User: What is the target?

Advisor: It is a single-stranded DNA-binding protein from Eubacterium, or possibly one domain of it.

User: The binder is a 94-residue minibinder, and these are the sequences.

Target: MLTNGVITHFEKLVGYRSKTYKAYFEKQDNSKNSKDGEKASHALFVAVPTLKELPFQNGDLIVIGKCSLKIDNTSEKAKSDSYRQLRNNCKVYTVSSVEPCLFGSKRMWHYELGCD

Starting binder: QTFTREQIRERQRIFRSLSDDEIRDVVENAYYKAFGPDVSPEALNSFSDSMVPRIREAVAGGRLLELLAESSDPELMRDILRSAAFFRWILRNQ

Here is the predicted structure of the unmutated complex.
């Protein structure tokens, strides 16, 4: 079923700084046995339209929707506490694959994210 | 495997909502994804020129599943069908 909206992306390598993106997303059934050309099994598929490179990397966090919670990097305790708060209050997905699709017609340009 | 009857009907609805040029974009994106962005224009155009009318005809006849079964590259065809939903969304949100 089609799903439209926004995601909040937390960029791991810059202290989980966050930004929202308009995105297509689809929750998926994991097929833990599929290795023979079936669609790769991820809990969440995300497609982000763009005309430029985006900073998505494996290990980053995705929350469906606009998330106002921020990771506080002012100390180790603040970071740990805010990270725990995020995970306790939101369904948090972790990016496990990133595929830039910046080819063909520009109206089709996007990133595909596999998230678990 | 893999596509339920409901999923095929949904894909048929999606493709009916797209113009031929939009279907071509979906098909060519899947081709680039499968074979890389440096494929020859001849190979790309040969594939899309044949595939767009085949999808149109299959959708009109309710035969999208047969099109998948008859495909010489079923993994690529499966990707085209699976990606139709998010590609329609992308095309409508430009």
């Amino acid at each position: 079923m089609l799903t439209n909206g926004v995601i909040t992306h937390f960029e791991k390598l810059v202290g989980y700084r966050s930004k929202t993106y308009k995105a297509y997303f689809e929750k998926q059934d994991n097929s833990k046995n599929s290795k023979d050309g079936e669609k790769a099994s991820h809990a969440l598929f995300v497609a982000v339209p763009t005309l430029k490179e985006l900073p998505f990397q494996n290990g980053d966090l995705i929350v469906i929707g606009k998330c106002s919670l921020k990771i506080d990097n002012t100390s180790e305790k603040a970071k740990s506490d805010s990270y725990r708060q995020l995970r306790n209050n939101c369904k948090v997905y972790t990016v496990s694959s990133v595929e830039p699709c910046l080819f063909g017609s520009k109206r089709m340009w996007h990133y595909e994210l596999g998230c678990d | 495997q893999t596509f339920t009857r409901e999923q095929i009907r949904e894909r048929q609805r999606i493709f009916r909502s797209l113009s031929d040029d939009e279907i071509r974009d979906v098909v060519e994106n899947a081709y680039y994804k499968a074979f890389g962005p440096d494929v020859s224009p001849e190979a790309l155009n040969s594939f899309s020129d044949s595939m767009v009318p085949r999808i149109r005809e299959a959708v009109a006849g309710g035969r999208l599943l047969e099109l998948l079964a008859e495909s010489s590259d079923p993994e690529l065809m499966r990707d085209i069908l699976r990606s139709a939903a998010f590609f329609r969304w992308i095309l409508r949100n430009q």

Where do they meet?

Advisor: The binder's second and fifth helices lie against target strands bearing Tyr24, Phe45, Glu99, His110 and Glu112, and against the loop and short helix from Phe103 to Met108. All structures and outcomes here are computed predictions about the interface, not measurements. Each variant is compared with the incumbent, the best design so far.

User: What happens with tyrosine in place of Glu22, threonine in place of Arg82, isoleucine in place of Phe87 and aspartate in place of Gln94 in the binder?

Advisor: Glu22 grazes the target's Arg107, Arg82 has no lasting partner, Phe87 rests against Met108 and His110, and Gln94 hydrogen-bonds to Arg107's backbone. The variant is predicted to diminish binding. Tyr22 hydrogen-bonds to Arg107 and Thr82 meets Phe45, but Ile87 keeps only Met108 and Asp94 lets go. The losses may outweigh the gains, though no single swap can be blamed.

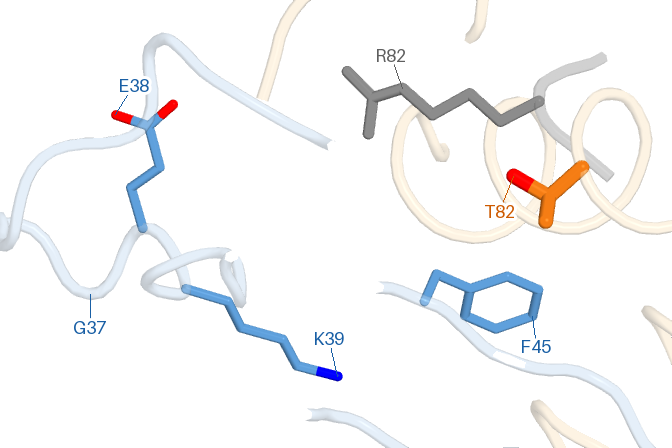
Threonine in place of Arg82 near the target's Glu38, Lys39 and Phe45, with the old side chain gray, the new one orange and target residues blue. The close-ups each come from a single predicted structure, whose polar contacts are dashed; a bond that most other predictions lack is treated as absent in the text.

User: And just leucine in place of Glu22, beside the target's Arg107?

Advisor: That is computed to be unfavorable. Leucine lies against Arg107, while the binder's Trp89 loses its packing with the target's Asn4. Removing an acid near arginine may cost more than the nonpolar contact returns.

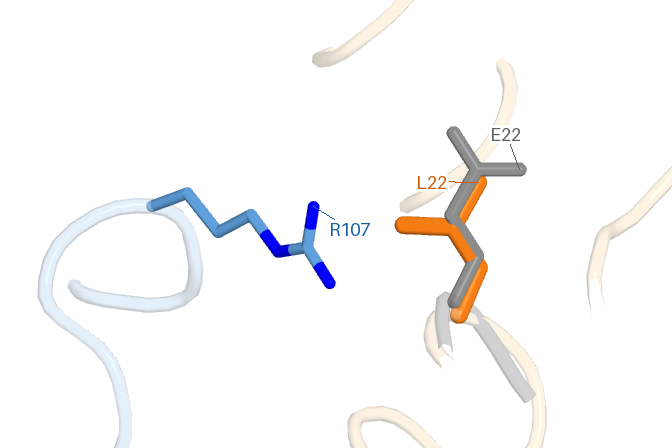
Leucine in place of Glu22, with the target's Arg107.

User: What about lysine in place of Glu75, which has no regular target contact?

Advisor: Predicted binding is about the same. Lys75 finds no partner either. The binder's Arg11 and Arg82 form salt bridges to the target's Glu26, and its Asp25 leaves Met108, with no net benefit.

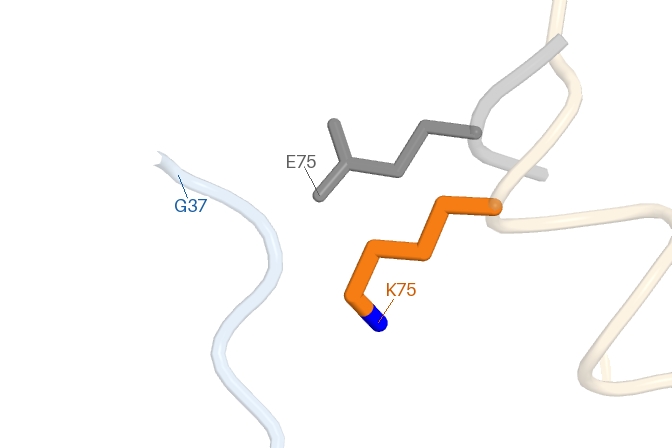
Lysine in place of Glu75, with the target's Gly37.

User: Does lysine in place of Gln1, at the binder's unengaged tip, matter?

Advisor: The computed effect is neutral. Lys1 also stays free, which probably explains why, although the binder's Asp25 again slips off the target's Met108.

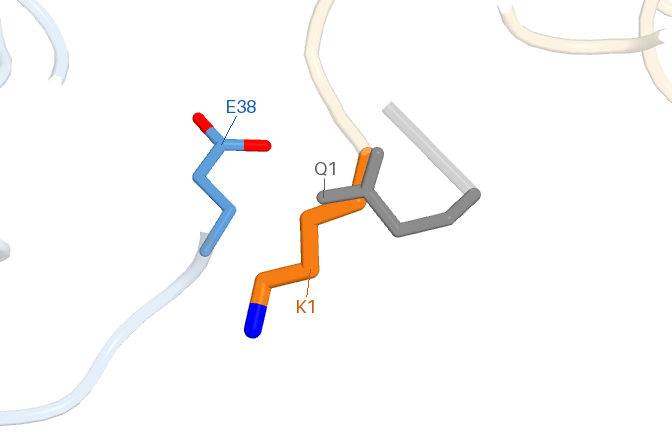
Lysine in place of Gln1, with the target's Glu38.

User: Arg88 in the fifth helix makes no consistent target contact. How does glutamate in place of Arg88 fare?

Advisor: It leaves predicted binding essentially unchanged. The binder settles differently, with its Asp25 moving from the target's Met108 to Ser105, but Glu88 remains unpaired.

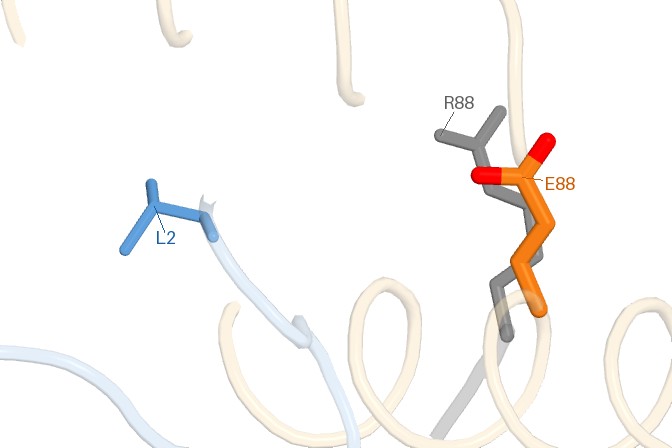
Glutamate in place of Arg88, with the target's Leu2.

User: What does glutamine in place of Asn29 do?

Advisor: Asn29, in the second helix, leans on the target's Met108. The swap is predicted to boost binding, so this variant becomes the incumbent. Gln29 keeps Met108, meets Phe103 and hydrogen-bonds to that residue's backbone. Its extra methylene probably brings the amide within reach of the loop. The binder's Lys33 also gains a salt bridge to the target's Glu99.

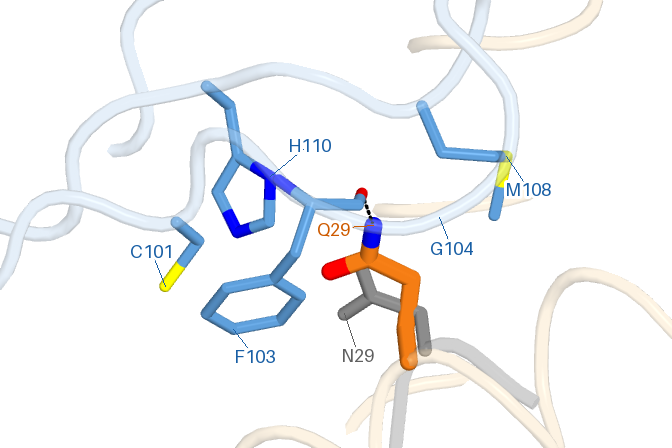
Glutamine in place of Asn29, with the target's Phe103, Gly104, Met108 and His110.

User: With Gln29 kept, what about serine in place of the unpaired Gln1?

Advisor: No real change in binding is predicted. Ser1 only brushes the target's Asp36, and the binder's Lys33 adds contact with Phe103. The tip seems to contribute little.

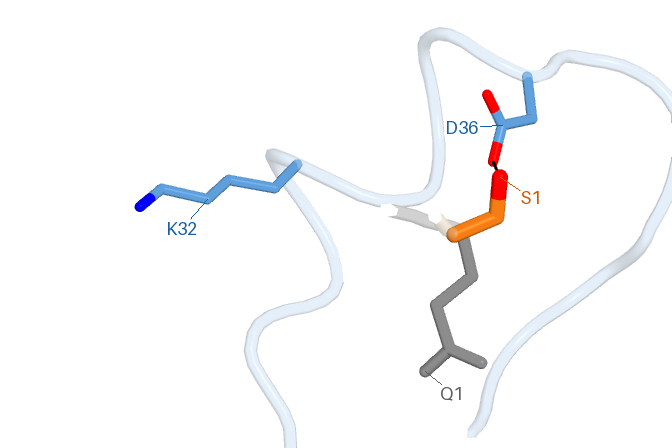
Serine in place of Gln1, with the target's Lys32 and Asp36.

User: Suppose we combine arginine in place of Glu22, aspartate in place of Glu75, glutamate in place of Phe86 and tryptophan in place of Phe87?

Advisor: Glu22 skims the target's Arg107, Glu75 is free, Phe86 sits against Tyr24 and Phe45, and Phe87 against Met108 and His110. The set is computed to be strongly unfavorable. No reliable arrangement of the complex emerges, so new contacts cannot be read. An acid facing aromatic rings and an arginine beside Arg107 are both plausible liabilities.

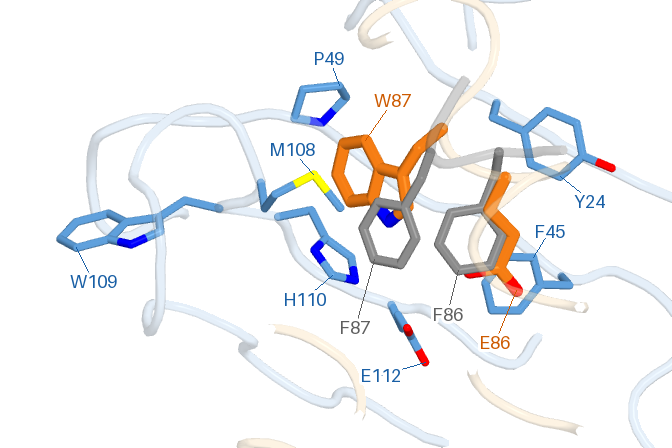
Glutamate in place of Phe86 and tryptophan in place of Phe87, with the target's Tyr24, Phe45, Met108 and His110.

User: How about glutamate in place of Gln29, glutamine in place of Lys33, isoleucine in place of Pro37 and arginine in place of Ile90?

Advisor: Gln29 bonds to the backbone of the target's Phe103, Lys33 pairs with Glu99 and Glu112, Pro37 touches Phe103, and Ile90 touches His110. Together the swaps are predicted to diminish binding sharply, and the binder's placement becomes uncertain. Glutamate lacks the amide's hydrogen-bond donor and glutamine cannot form lysine's salt bridges, either of which could contribute.

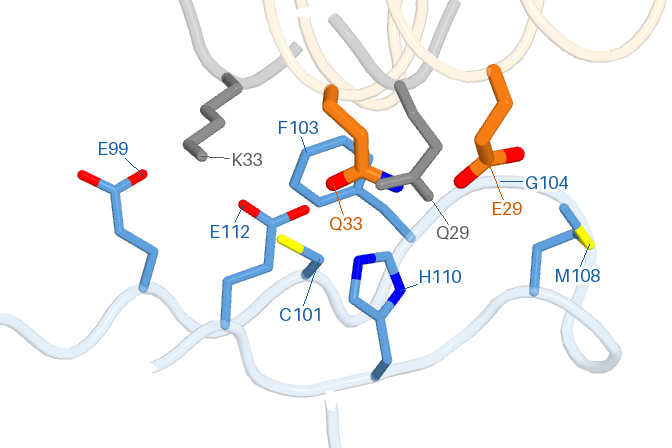
Glutamine in place of Lys33 and glutamate in place of Gln29, with the target's Glu99, Phe103, Met108 and Glu112.

User: What comes of phenylalanine in place of Tyr32, tryptophan in place of Phe86, asparagine in place of Trp89 and glutamate in place of Leu91?

Advisor: Tyr32 covers the target's Phe103 and Gly104, and Phe86 meets Tyr24 and Phe45. Trp89 spreads over Asn4, Lys22, Ala23, Tyr24 and Pro49, while Leu91 touches Arg107 and Met108. This variant is computed to be unfavorable. The binder repositions, with Phe32 keeping the loop contacts and Trp86 reaching Tyr24, Ala47, Met108 and His110. However, Asn89 only grazes Asn4 and Glu91 disengages, so lost hydrophobic coverage is a likely cause.

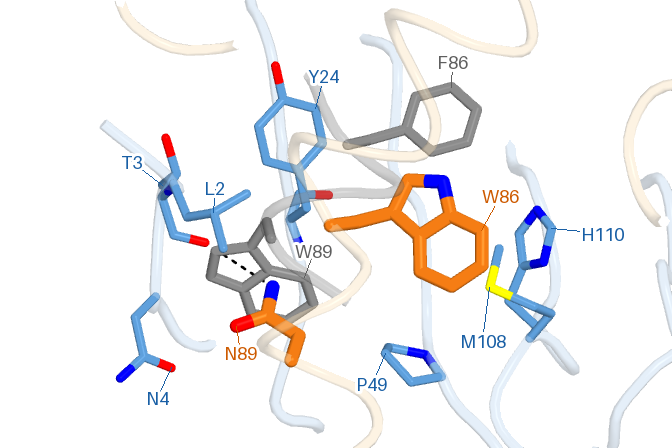
Tryptophan in place of Phe86 and asparagine in place of Trp89, with the target's Asn4, Tyr24, Pro49, Met108 and His110.

User: And glutamate in place of Asp21, tryptophan in place of Gln29, tryptophan in place of Phe86 and glutamate in place of Gln94?

Advisor: Asp21 brushes the target's Arg107, Gln29 and Gln94 bond to the backbones of Phe103 and Arg107 respectively, and Phe86 lies against Tyr24 and Phe45. The combination is predicted to greatly diminish binding. Glu21 changes little, and Glu94 just skims Lys22. Trp29 touches Phe103, Met108 and His110, and Trp86 adds Ala47, but the backbone hydrogen bonds are gone. Added bulk apparently does not make up for them.

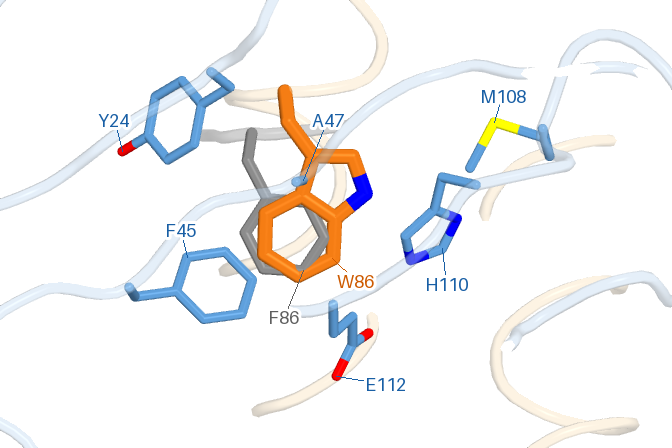
Tryptophan in place of Phe86, with the target's Tyr24, Phe45 and Ala47.

User: What if we use alanine in place of Ile8, asparagine in place of Gln29, tyrosine in place of Lys33 and arginine in place of Ile90?

Advisor: Ile8 is off the interface, Gln29 holds the target's Phe103 backbone, Lys33 pairs with Glu99 and Glu112, and Ile90 touches His110. The result is computed to be highly unfavorable, with no dependable binding geometry. Returning to asparagine undoes the earlier gain, and removing lysine's charge or changing Ile90 may deepen the loss.

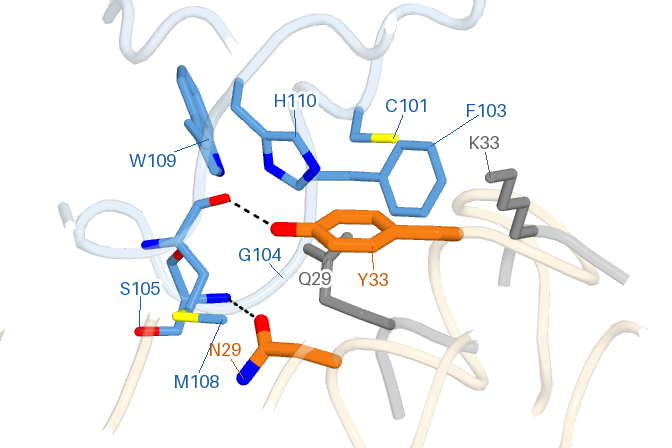
Tyrosine in place of Lys33 and asparagine in place of Gln29, with the target's Phe103, Gly104, Met108 and His110.

User: Glu70, in the binder's fourth helix, sits away from the target. What does lysine in place of Glu70 do?

Advisor: Predicted binding holds steady. Lys70 is also out of reach, which probably makes the charge reversal unimportant.

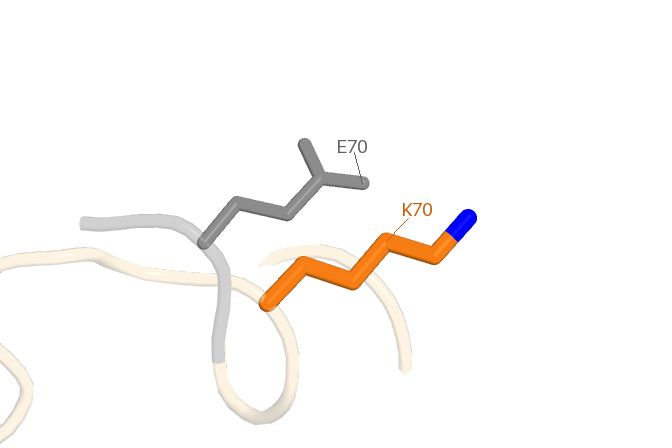
Lysine in place of Glu70, with no target residue close enough to draw.

User: And tyrosine in place of Leu68, also clear of the target in that helix?

Advisor: That swap is computed to be neutral, likely because the ring reaches nothing on the target either.

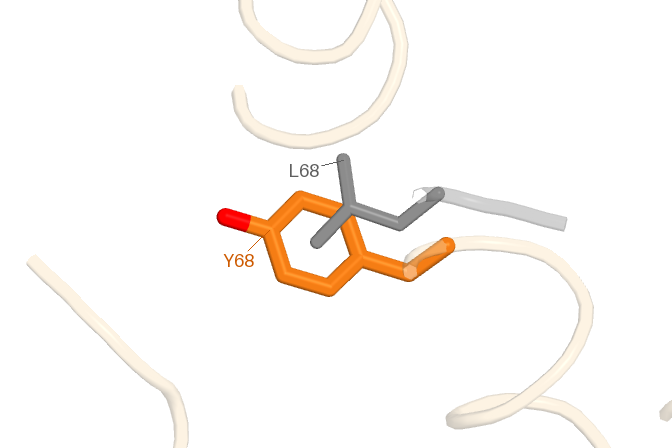
Tyrosine in place of Leu68, with no target residue near enough to show.

User: What about serine in place of Gln1, lysine in place of Glu70, leucine in place of Phe87 and aspartate in place of Arg92?

Advisor: Of these, only Phe87 engages the target, at Met108 and His110. The variant is predicted to boost binding and becomes the incumbent, with all four swaps kept. Leu87 retains Met108 alone, Ser1 brushes Glu38, and Lys70 and Asp92 are free. The binder's Gln29 gains a hydrogen bond to the target's Met108 backbone, Arg11 pairs with Glu26, and Asp25 moves from Met108 to Ser105. Its Ile90 loses the target's His110, and Leu91 loses Arg107.

Ser1 and Lys70 are each neutral alone, which suggests Leu87, Asp92 or the combination. A smaller side chain at 87 might let Gln29 settle closer, but nothing isolates that effect.

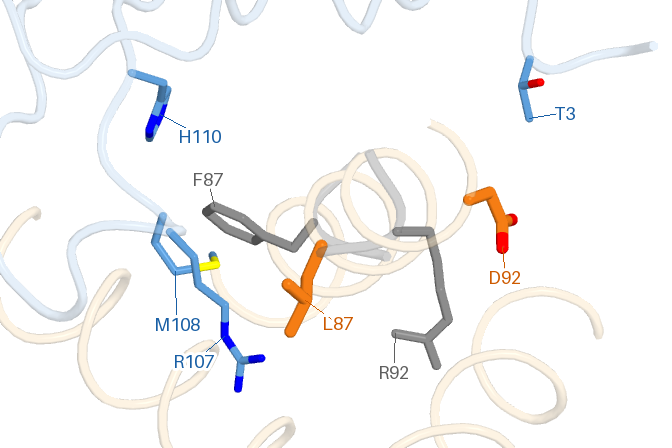
Leucine in place of Phe87 and aspartate in place of Arg92, with the target's Arg107, Met108 and His110.

User: From there, how do lysine in place of Arg82, glutamate in place of Ala85, asparagine in place of Leu87 and proline in place of Ile90 fare?

Advisor: Arg82 now pairs with the target's Glu26 and touches Phe45, Ala85 meets Tyr24, Leu87 meets Met108, and Ile90 grazes Arg107. These swaps are computed to be very unfavorable. The binder moves, and both its Lys82 and Arg11 lack salt bridges to the target's Glu26. Glu85 keeps Tyr24 but approaches Glu26, Asn87 stays by Met108, and Pro90 brushes Met1. Charge repulsion and a proline disturbing the helix are both plausible causes.

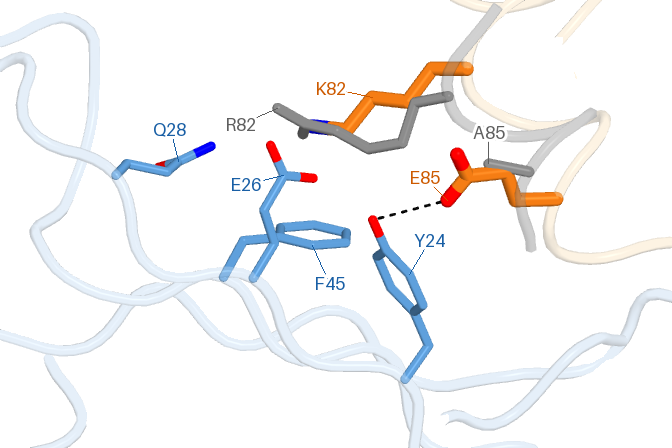
Glutamate in place of Ala85 and lysine in place of Arg82, with the target's Tyr24, Glu26 and Phe45.

User: Which design comes out best overall?

Advisor: It is the incumbent carrying Ser1, Gln29, Lys70, Leu87 and Asp92. Its interface is confidently modelled, and it is predicted to bind far better than the start.

Final binder: STFTREQIRERQRIFRSLSDDEIRDVVEQAYYKAFGPDVSPEALNSFSDSMVPRIREAVAGGRLLELLAKSSDPELMRDILRSAAFLRWILDNQ

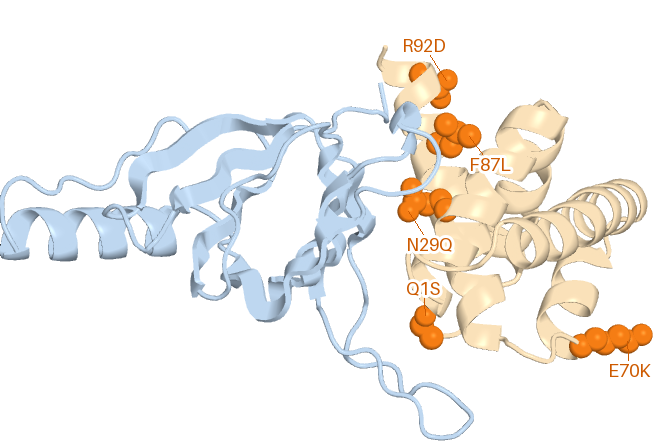
The final complex, with the target pale blue, the binder pale orange and side chains that differ from the start as orange spheres.

User: So what does this target want from a binder?

Advisor: The predictions most clearly favor glutamine at binder position 29, long enough to hydrogen-bond to the target's backbone at Phe103 and Met108. They also favor hydrophobic coverage: the binder's Tyr32 over Phe103 and Gly104, Phe86 and Trp89 over the Tyr24 and Pro49 patch, and Leu87 against Met108. Complementary charges surround these, with the binder's Asp25 facing Arg107, Lys33 facing Glu112, Arg78 facing Glu38, and Arg11 and Arg82 facing Glu26.

They disfavor leucine in place of the binder's Glu22. On weaker evidence, from combined swaps, they argue against replacing Gln29 or Lys33, putting polar residues at 86, 87 or 89, placing an acid at 85 near the target's Glu26, or using arginine or proline at 90. Single swaps at binder positions 1, 68, 70, 75 and 88 make little predicted difference.